Antibody Fv design against cytochrome c from an Anaerolineales bacterium

Target sequence: MEALVIVDEVVTFDAWAAEQQALAAIQTPEGLGKQLATANGCTGCHSITSSPLPSAPTWFGLFGSQVELADGSVVTADEAFIKESILDPKAKEVKGYSPTIMPPYELSDEEIANITAFIASLK

Starting Fv: VH: QVQLQQSGAELVRPGTSVKISCKASGYTFSKSWVGWVKQRPGHGLEWIGDILPGFGVINYNEKFKGKATLTADTSSSTAYMQLSSLTSEDSAVYFCATKYKYNSYWGQGTTLTVSS VL: DIQMTQSSSSFSVSLGDRTTITCKASEDILGFLAWFQQKPGNAPRLLISGAVLLGTGVPSRFSGSGSGKDYTLSITSLQTEDVATYYCQQLALPPRTFGGGTKLEIK

Predicted structure:
Amino acid sequence: MEALVIVDEVVTFDAWAAEQQALAAIQTPEGLGKQLATANGCTGCHSITSSPLPSAPTWFGLFGSQVELADGSVVTADEAFIKESILDPKAKEVKGYSPTIMPPYELSDEEIANITAFIASLK
Amino acid sequence: QVQLQQSGAELVRPGTSVKISCKASGYTFSKSWVGWVKQRPGHGLEWIGDILPGFGVINYNEKFKGKATLTADTSSSTAYMQLSSLTSEDSAVYFCATKYKYNSYWGQGTTLTVSS
Amino acid sequence: DIQMTQSSSSFSVSLGDRTTITCKASEDILGFLAWFQQKPGNAPRLLISGAVLLGTGVPSRFSGSGSGKDYTLSITSLQTEDVATYYCQQLALPPRTFGGGTKLEIK
């Protein structure tokens, strides 16, 4: 019993520590952004990998990249661009994608920063 | 309170079509994906596709393209799945489901029996 | 398509035991994974979203962990109402594939 108690205590501590690390990861900007993307259904249209979906631009490698708009201009996909796309999807139409299929969202500046942190992590 | 209410059980002949309804209440139907899932007796869950009702975006599992057609009517908050060219392999329970915020909500299921 | 593999189709457990169920994705799904519980005659019930987030009203004896391709559902202190079939589902890319399911039975 003594050896089993020691093993149980080590296993219990390791499981507890892993749970604490998982909970802490949720509370980072990136983790909160992932939860927001899930709650708002963003990955139904936006790929999070290099494999594109026809519905919307992939988020993989998006942050900091050059994005061609439907009018032929090129912009950097920075935080301001992502914020505008979330709040007013029709303001800057990405070439090859219709903004009319993306709902406008009412997200706070903090929530947008969190989603942006998640998108930036996809590289 | 989020609720998904599906149409009742269907007994149909092979080669016909059926349309299953999923009426939603208690949330913003037009901005939330409605997914459809097949479950045959003794088998697991199989994702058919999903639809974003107000915006006309549909994703299909390639296995179900040509078999399933997803539509939605935002004025009645109802999603539909039409299954065509029915065979005995289409006999199953079919679920609609939605993800709203951090939760998943499911209809009660619609049993389809395809019998000659 | 991303394939989801649950390594055991069924196993027997004793009441009060700790049980783990595993799920492996064919590609990195970045924690976009949900766990569901299904009892016969019922629709599936969400237990865990985002690999780790406990669903509303789900007992704290359920927990989720994992990253990349490898994910685990843990049930501490198994109770009679936990006898069910458990499914993982990836939500990273369409098609939103399910694992094959793991049925828990009481010894």

The site spans helices and loops of the cytochrome. The heavy chain covers the target's Gly41, Gly44, Cys45 and the Ile101 to Pro104 loop, while the light chain reaches Ala22, Ile26, Lys34, Thr43, Ile48 and Phe118. Numbering is sequential along each chain, not by an antibody scheme, and residues without a chain label belong to the target. All structures and binding outcomes here come from modelling, not from measurement. Each variant is built on and compared with the baseline, the best design so far.

Variant 1. Heavy-chain W33F replaces a tryptophan that hydrogen-bonds to the Gly41 backbone and lies against Gly41, Gly44 and Cys45. Heavy-chain N59S shortens a hydrogen-bond partner of the Gly44 backbone, and light-chain L53Q changes a residue grazing Gln35. With these in place, predicted affinity is much lower, and the starting design remains the baseline. No reliable complex emerges. Phenylalanine lacks the indole NH, so a lost bond to Gly41 is one plausible cause.

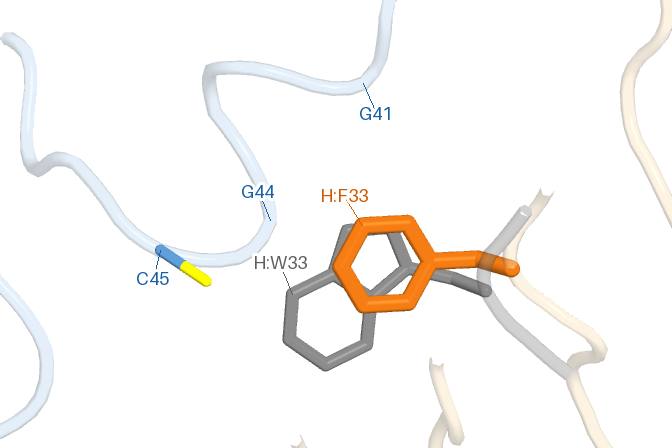
Heavy-chain W33F beside Gly41, Gly44 and Cys45, with the old side chain gray, the new one orange and target residues blue. The close-ups each come from a single predicted structure, whose polar contacts are dashed; the discussion ignores those that don't recur across predictions.

Variant 2. Heavy-chain W33S removes the ring over Gly41, Gly44 and Cys45. Light-chain F32W enlarges a ring set among Lys34, Thr43, Ile48 and Phe118, and light-chain L53T alters the marginal Gln35 contact. This variant is predicted to bind far worse and is dropped. Its placement on the target is uncertain. Serine may leave a cavity at one contact while tryptophan crowds another.

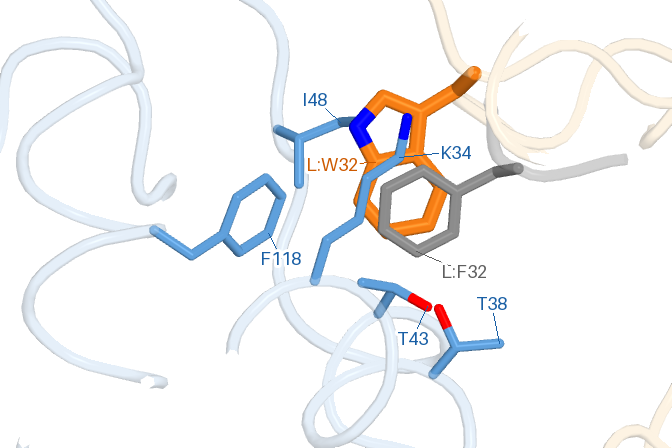
Light-chain F32W with Lys34, Thr38, Thr43, Ile48 and Phe118.

Variant 3. Heavy-chain W33F again alters the Gly41 partner, now with heavy-chain N103D, at a position without steady contact, and light-chain L93A, which trims a leucine resting on Ser47. Calculations indicate that the set strongly disfavors complex formation, so the baseline stands. There is no dependable binding geometry. Replacement of heavy-chain Trp33 is the common thread so far, suggesting that its flat, hydrogen-bonding ring matters, though it never changes alone.

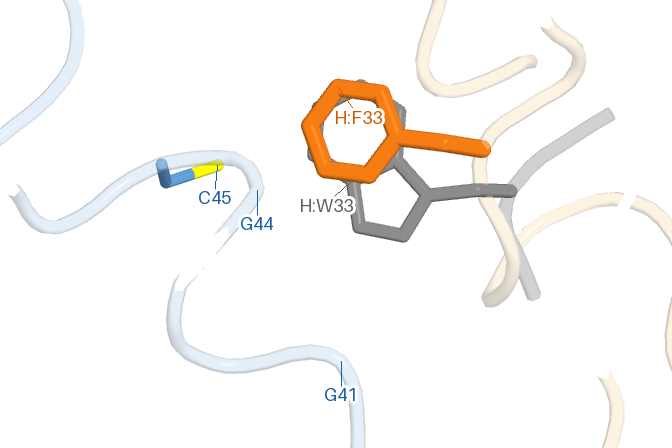
Heavy-chain W33F with Gly41, Gly44 and Cys45.

Variant 4. Heavy-chain Y102V shrinks a residue lying on Gln35 and Ala39. Light-chain L30R replaces a leucine that touches Ile48 and bonds to Lys34 through its backbone, and light-chain F32D replaces the ring beside Ile48 and Phe118. The combination sharply weakens predicted affinity and is not kept. The model settles on no clear arrangement. Two charges against this largely nonpolar patch would probably be costly to strip of water.

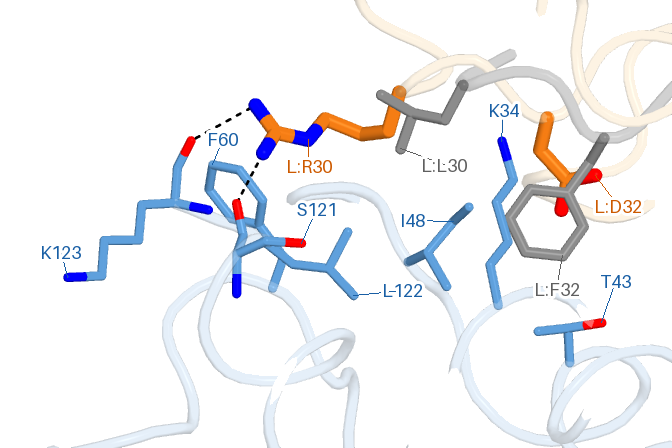
Light-chain L30R and F32D with Lys34, Thr43, Ile48, Phe60, Ser121, Leu122 and Lys123.

Variant 5. All substitutions are in the light chain: G55A has no steady target neighbor, L93I reshapes the Ser47 contact, and R96W replaces an arginine hydrogen-bonded to the Thr43 backbone. Once they are in the sequence, affinity is expected to be much lower, and the baseline is unchanged. No trustworthy complex forms. A rigid indole may fit poorly where a flexible arginine reaches the target backbone.

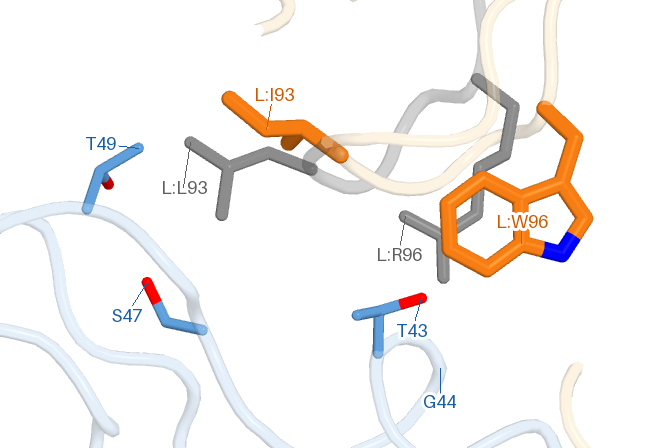
Light-chain R96W and L93I with Thr43, Gly44, Ser47 and Thr49.

Variant 6. Heavy-chain K101F replaces a lysine brushing Ala39. Light-chain F32W enlarges the ring by Ile48 and Phe118, and light-chain R96Y replaces the Thr43 partner. Modelled binding is far worse, so the variant is set aside. The binding mode is again unresolved. Added aromatic bulk may be the problem, but the individual effects cannot be separated.

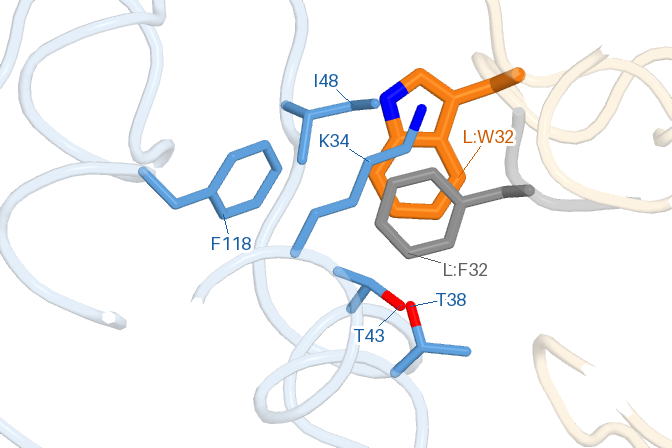
Light-chain F32W with Lys34, Thr38, Thr43, Ile48 and Phe118.

Variant 7. Heavy-chain F55L removes a ring lying on Ile101, Met102 and Pro103. Heavy-chain Y102L changes the contact with Gln35 and Ala39, and light-chain V52I extends a residue on Ala22 and Ile26. Calculations indicate that these disfavor binding, and none is retained. Heavy-chain Leu55 loses Met102, heavy-chain Leu102 trades Ala39 for Thr38, and light-chain Ile52 keeps both neighbors. Heavy-chain Lys31 and Leu52 also leave Pro103, and the former loses its bond to the Pro104 backbone. This wider loosening may outweigh new light-chain contacts with Val11 and Gln35.

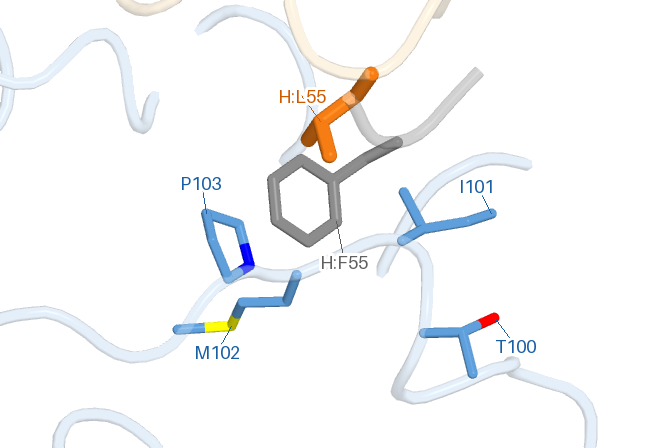
Heavy-chain F55L with Thr100, Ile101, Met102 and Pro103.

Variant 8. Heavy-chain F55Y adds a hydroxyl to the ring on Ile101, Met102 and Pro103, and heavy-chain Y102L returns at Gln35 and Ala39. Light-chain L91E changes a residue whose backbone bonds to Thr43. The set improves predicted affinity and becomes the baseline. Heavy-chain Tyr55 keeps the loop contacts, heavy-chain Leu102 adds Thr38, and light-chain Glu91 preserves the backbone bond. Light-chain Leu53 now meets Ile26 and Gln35. Broader packing on the helices may explain the gain, but Y102L also appears in variant 7, and no substitution earns sole credit.

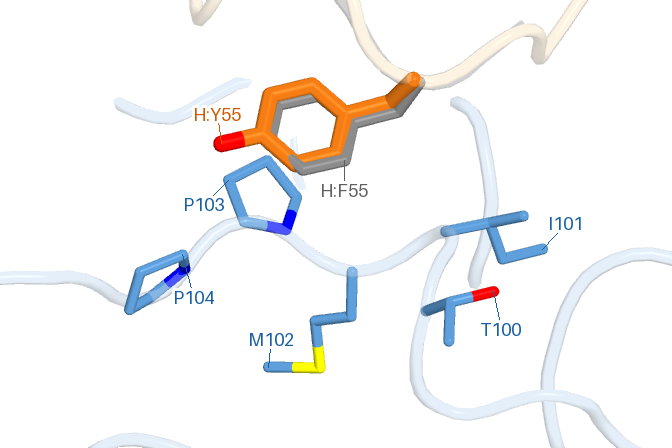
Heavy-chain F55Y with Thr100, Ile101, Met102, Pro103 and Pro104.

Variant 9. Heavy-chain Y55V alone removes the ring from Ile101, Met102 and Pro103. With it in the sequence, predicted affinity is essentially unchanged, and the baseline keeps tyrosine. The valine touches only Ile101, and heavy-chain Lys31 loses its packing on Pro103. The ring therefore seems dispensable here, so its removal is an incomplete explanation for variant 7.

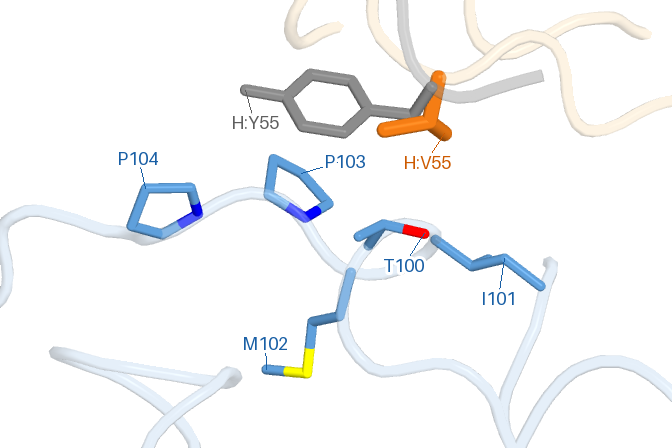
Heavy-chain Y55V with Thr100, Ile101, Met102, Pro103 and Pro104.

Variant 10. Light-chain L30F enlarges the residue contacting Lys34 and Ile48, and light-chain L93F the one now on Ser47 and Leu53. Light-chain R96W replaces an arginine that only skims Thr43 and Gly44 in this baseline. The variant is expected to bind far worse and is discarded. It yields no credible complex. Since the arginine has little contact to lose, crowding by the new rings is a reasonable guess.

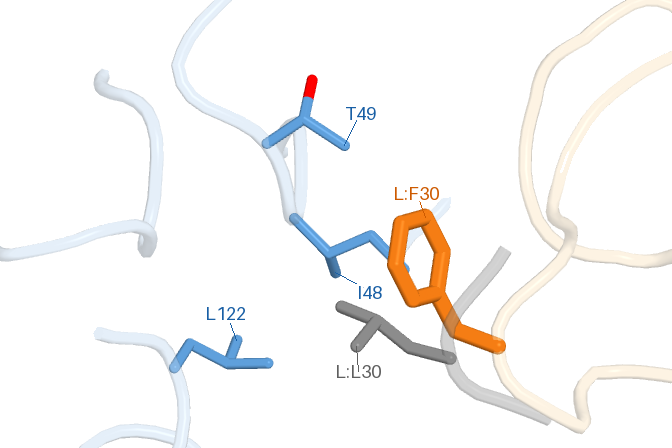
Light-chain L30F with Ile48, Thr49 and Leu122.

Variant 11. Light-chain P94Q replaces a proline resting on Gly44. Calculations indicate a roughly neutral effect, and proline stays. The glutamine hydrogen-bonds to the Gly44 backbone and packs against Gly44 and Leu53. Light-chain Arg96 gains a bond to Thr43, while light-chain Leu93 leaves Leu53. The new bonds may only repay the cost of displacing water and giving up proline's rigidity.

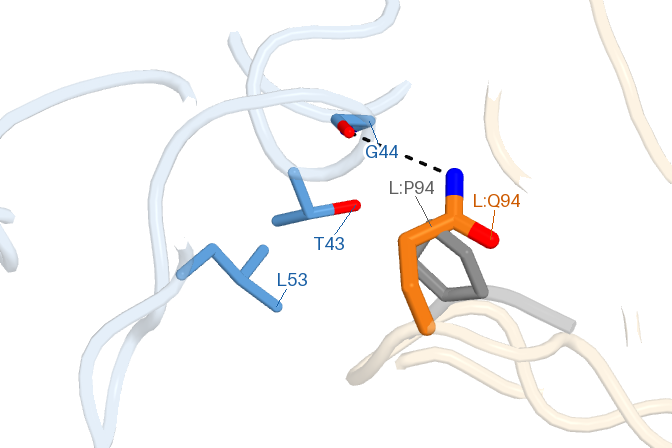
Light-chain P94Q with Thr43, Gly44 and Leu53.

Variant 12. Heavy-chain K99R changes a lysine at the fringe of Thr38. It improves predicted affinity and enters the baseline. The arginine makes equally slight contact with Thr38, so although the gain belongs to this substitution, the contacts do not explain it.

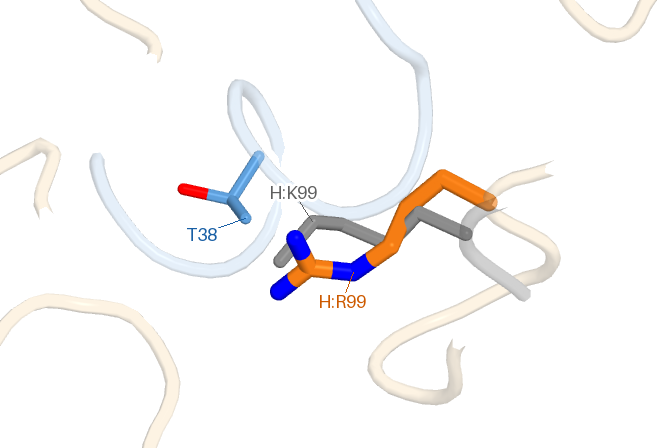
Heavy-chain K99R with Thr38.

Variant 13. Heavy-chain V34M and light-chain G55A change positions without steady target contact, and light-chain L93Q replaces a leucine on Leu53. With all three present, expected affinity is about the same, and the baseline holds. The first two stay clear of the target, the glutamine only grazes Thr43, and light-chain Arg96 gains a bond to Thr43. The leucine contact appears replaceable, and G55A alone is unlikely to account for variant 5.

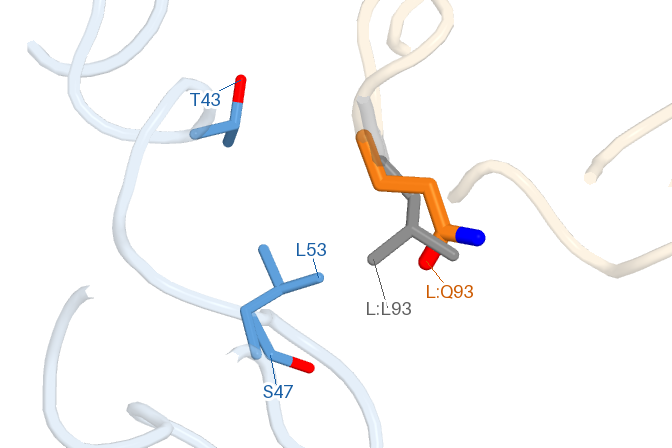
Light-chain L93Q with Thr43, Ser47 and Leu53.

Variant 14. Heavy-chain N103G removes a side chain with no steady contact. Light-chain V52L lengthens a residue now touching only Ile26, and light-chain L93R replaces the leucine on Leu53. This variant is predicted to bind better and becomes the baseline. Light-chain Leu52 spans Ala22 and Ile26, while heavy-chain Gly103 makes no lasting contact. Light-chain Arg93 hydrogen-bonds to Ser47, Ser51 and the backbones of Ser51 and Pro52, and packs on Ser51 and Leu53. A long side chain with several donors suits this oxygen-rich loop and probably contributes, though it is not tested alone.

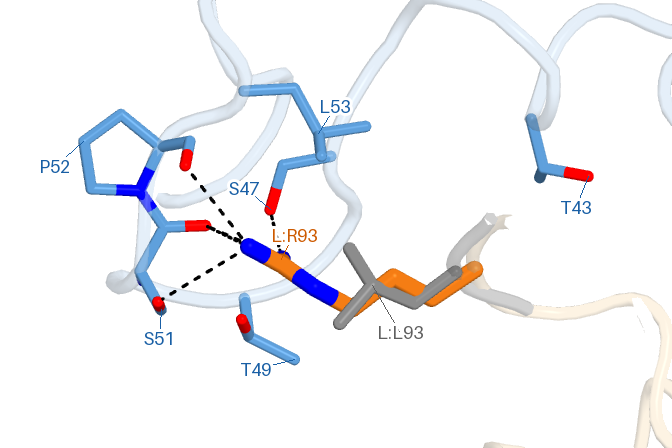
Light-chain L93R with Thr43, Ser47, Thr49, Ser51, Pro52 and Leu53.

Variant 15. Light-chain L30F and F32W enlarge the pair around Lys34 and Ile48, where light-chain Phe32 also meets Ala37, Thr43 and Phe118. Light-chain R93K replaces the arginine bonded to Ser47, Ser51 and Pro52. Calculations indicate that the set strongly disfavors binding, and it is not adopted. No convincing placement is found. Lysine may not sustain the arginine's network, but both aromatic substitutions also appear in earlier large losses, making crowding just as plausible.

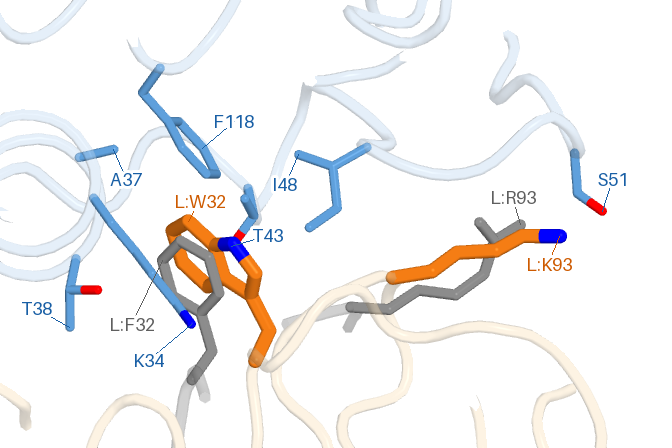
Light-chain F32W and R93K with Lys34, Ala37, Thr38, Thr43, Ile48, Ser51 and Phe118.

Variant 16. Heavy-chain R99L and light-chain I29F change residues that barely reach Thr38 and Ile48, respectively. Light-chain P94G removes a proline on Gly44 and Leu53. Together they greatly weaken predicted affinity, and the baseline stays. Heavy-chain Leu99 packs on Thr38, light-chain Phe29 remains marginal, and light-chain Gly94 only brushes Thr43 and Leu53. New contacts form at Lys34 and Ile48, but heavy-chain Val57 leaves Cys45, light-chain Leu52 leaves Ile26, and light-chain Arg93 loses its Ser47 bond. Such scattered changes suggest a shifted fit, perhaps from a looser loop or the loss of the favorable heavy-chain Arg99.

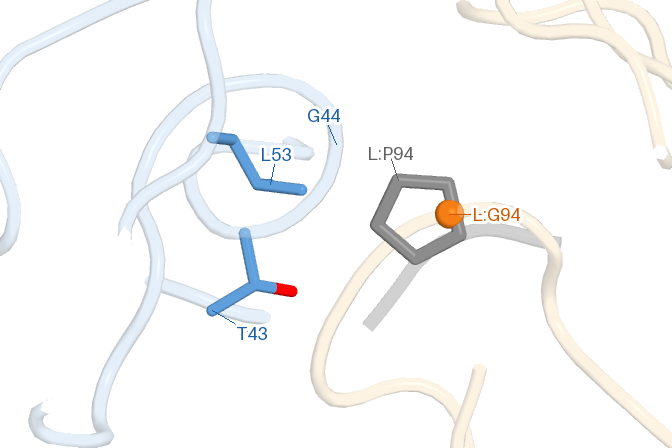
Light-chain P94G with Thr43, Gly44 and Leu53.

The best design is variant 14, which carries heavy-chain F55Y, K99R, Y102L and N103G with light-chain V52L, L91E and L93R. It is predicted to bind far better than the starting Fv, and its interface is modelled with confidence.

Final Fv: VH: QVQLQQSGAELVRPGTSVKISCKASGYTFSKSWVGWVKQRPGHGLEWIGDILPGYGVINYNEKFKGKATLTADTSSSTAYMQLSSLTSEDSAVYFCATRYKLGSYWGQGTTLTVSS VL: DIQMTQSSSSFSVSLGDRTTITCKASEDILGFLAWFQQKPGNAPRLLISGALLLGTGVPSRFSGSGSGKDYTLSITSLQTEDVATYYCQQEARPPRTFGGGTKLEIK

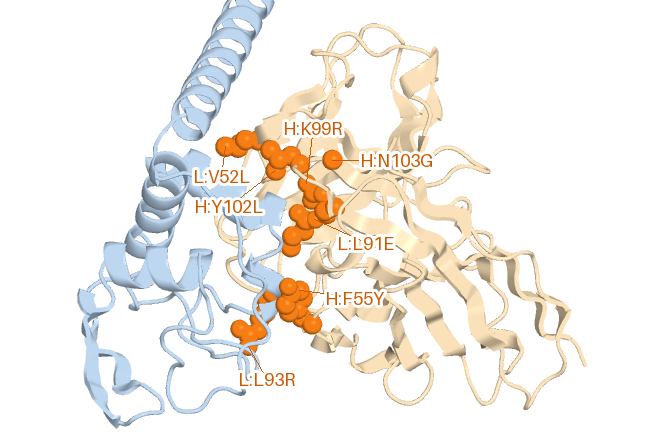
The final complex, with the target pale blue, the binder pale orange and side chains that differ from the start as orange spheres.

The predictions favor keeping the original core. Heavy-chain Trp33 supplies a flat ring and a hydrogen-bond donor over Gly41, Gly44 and Cys45, with heavy-chain Asn59 bonding alongside. Light-chain Leu30 and Phe32 provide moderately sized nonpolar groups around Ile48, and light-chain Glu91 holds Thr43 through its backbone.

Around that core, they favor leucine at heavy-chain 102 and light-chain 52 against the helices, and arginine at light-chain 93 for the loop from Ser47 to Leu53, although each arrives with other substitutions. Arginine at heavy-chain 99 is the only gain shown in isolation. Heavy-chain Lys31, Leu52, Tyr55 and Val57 cover the Ile101 to Pro104 loop. Heavy-chain 55 tolerates valine and light-chain 94 tolerates glutamine, without predicted benefit.

The changes to avoid, on evidence from combined substitutions, are replacing heavy-chain Trp33, putting charges or larger rings at light-chain 30 and 32, and placing aromatics at light-chain 96. Glycine at light-chain 94 and leucine at heavy-chain 99 also warrant caution.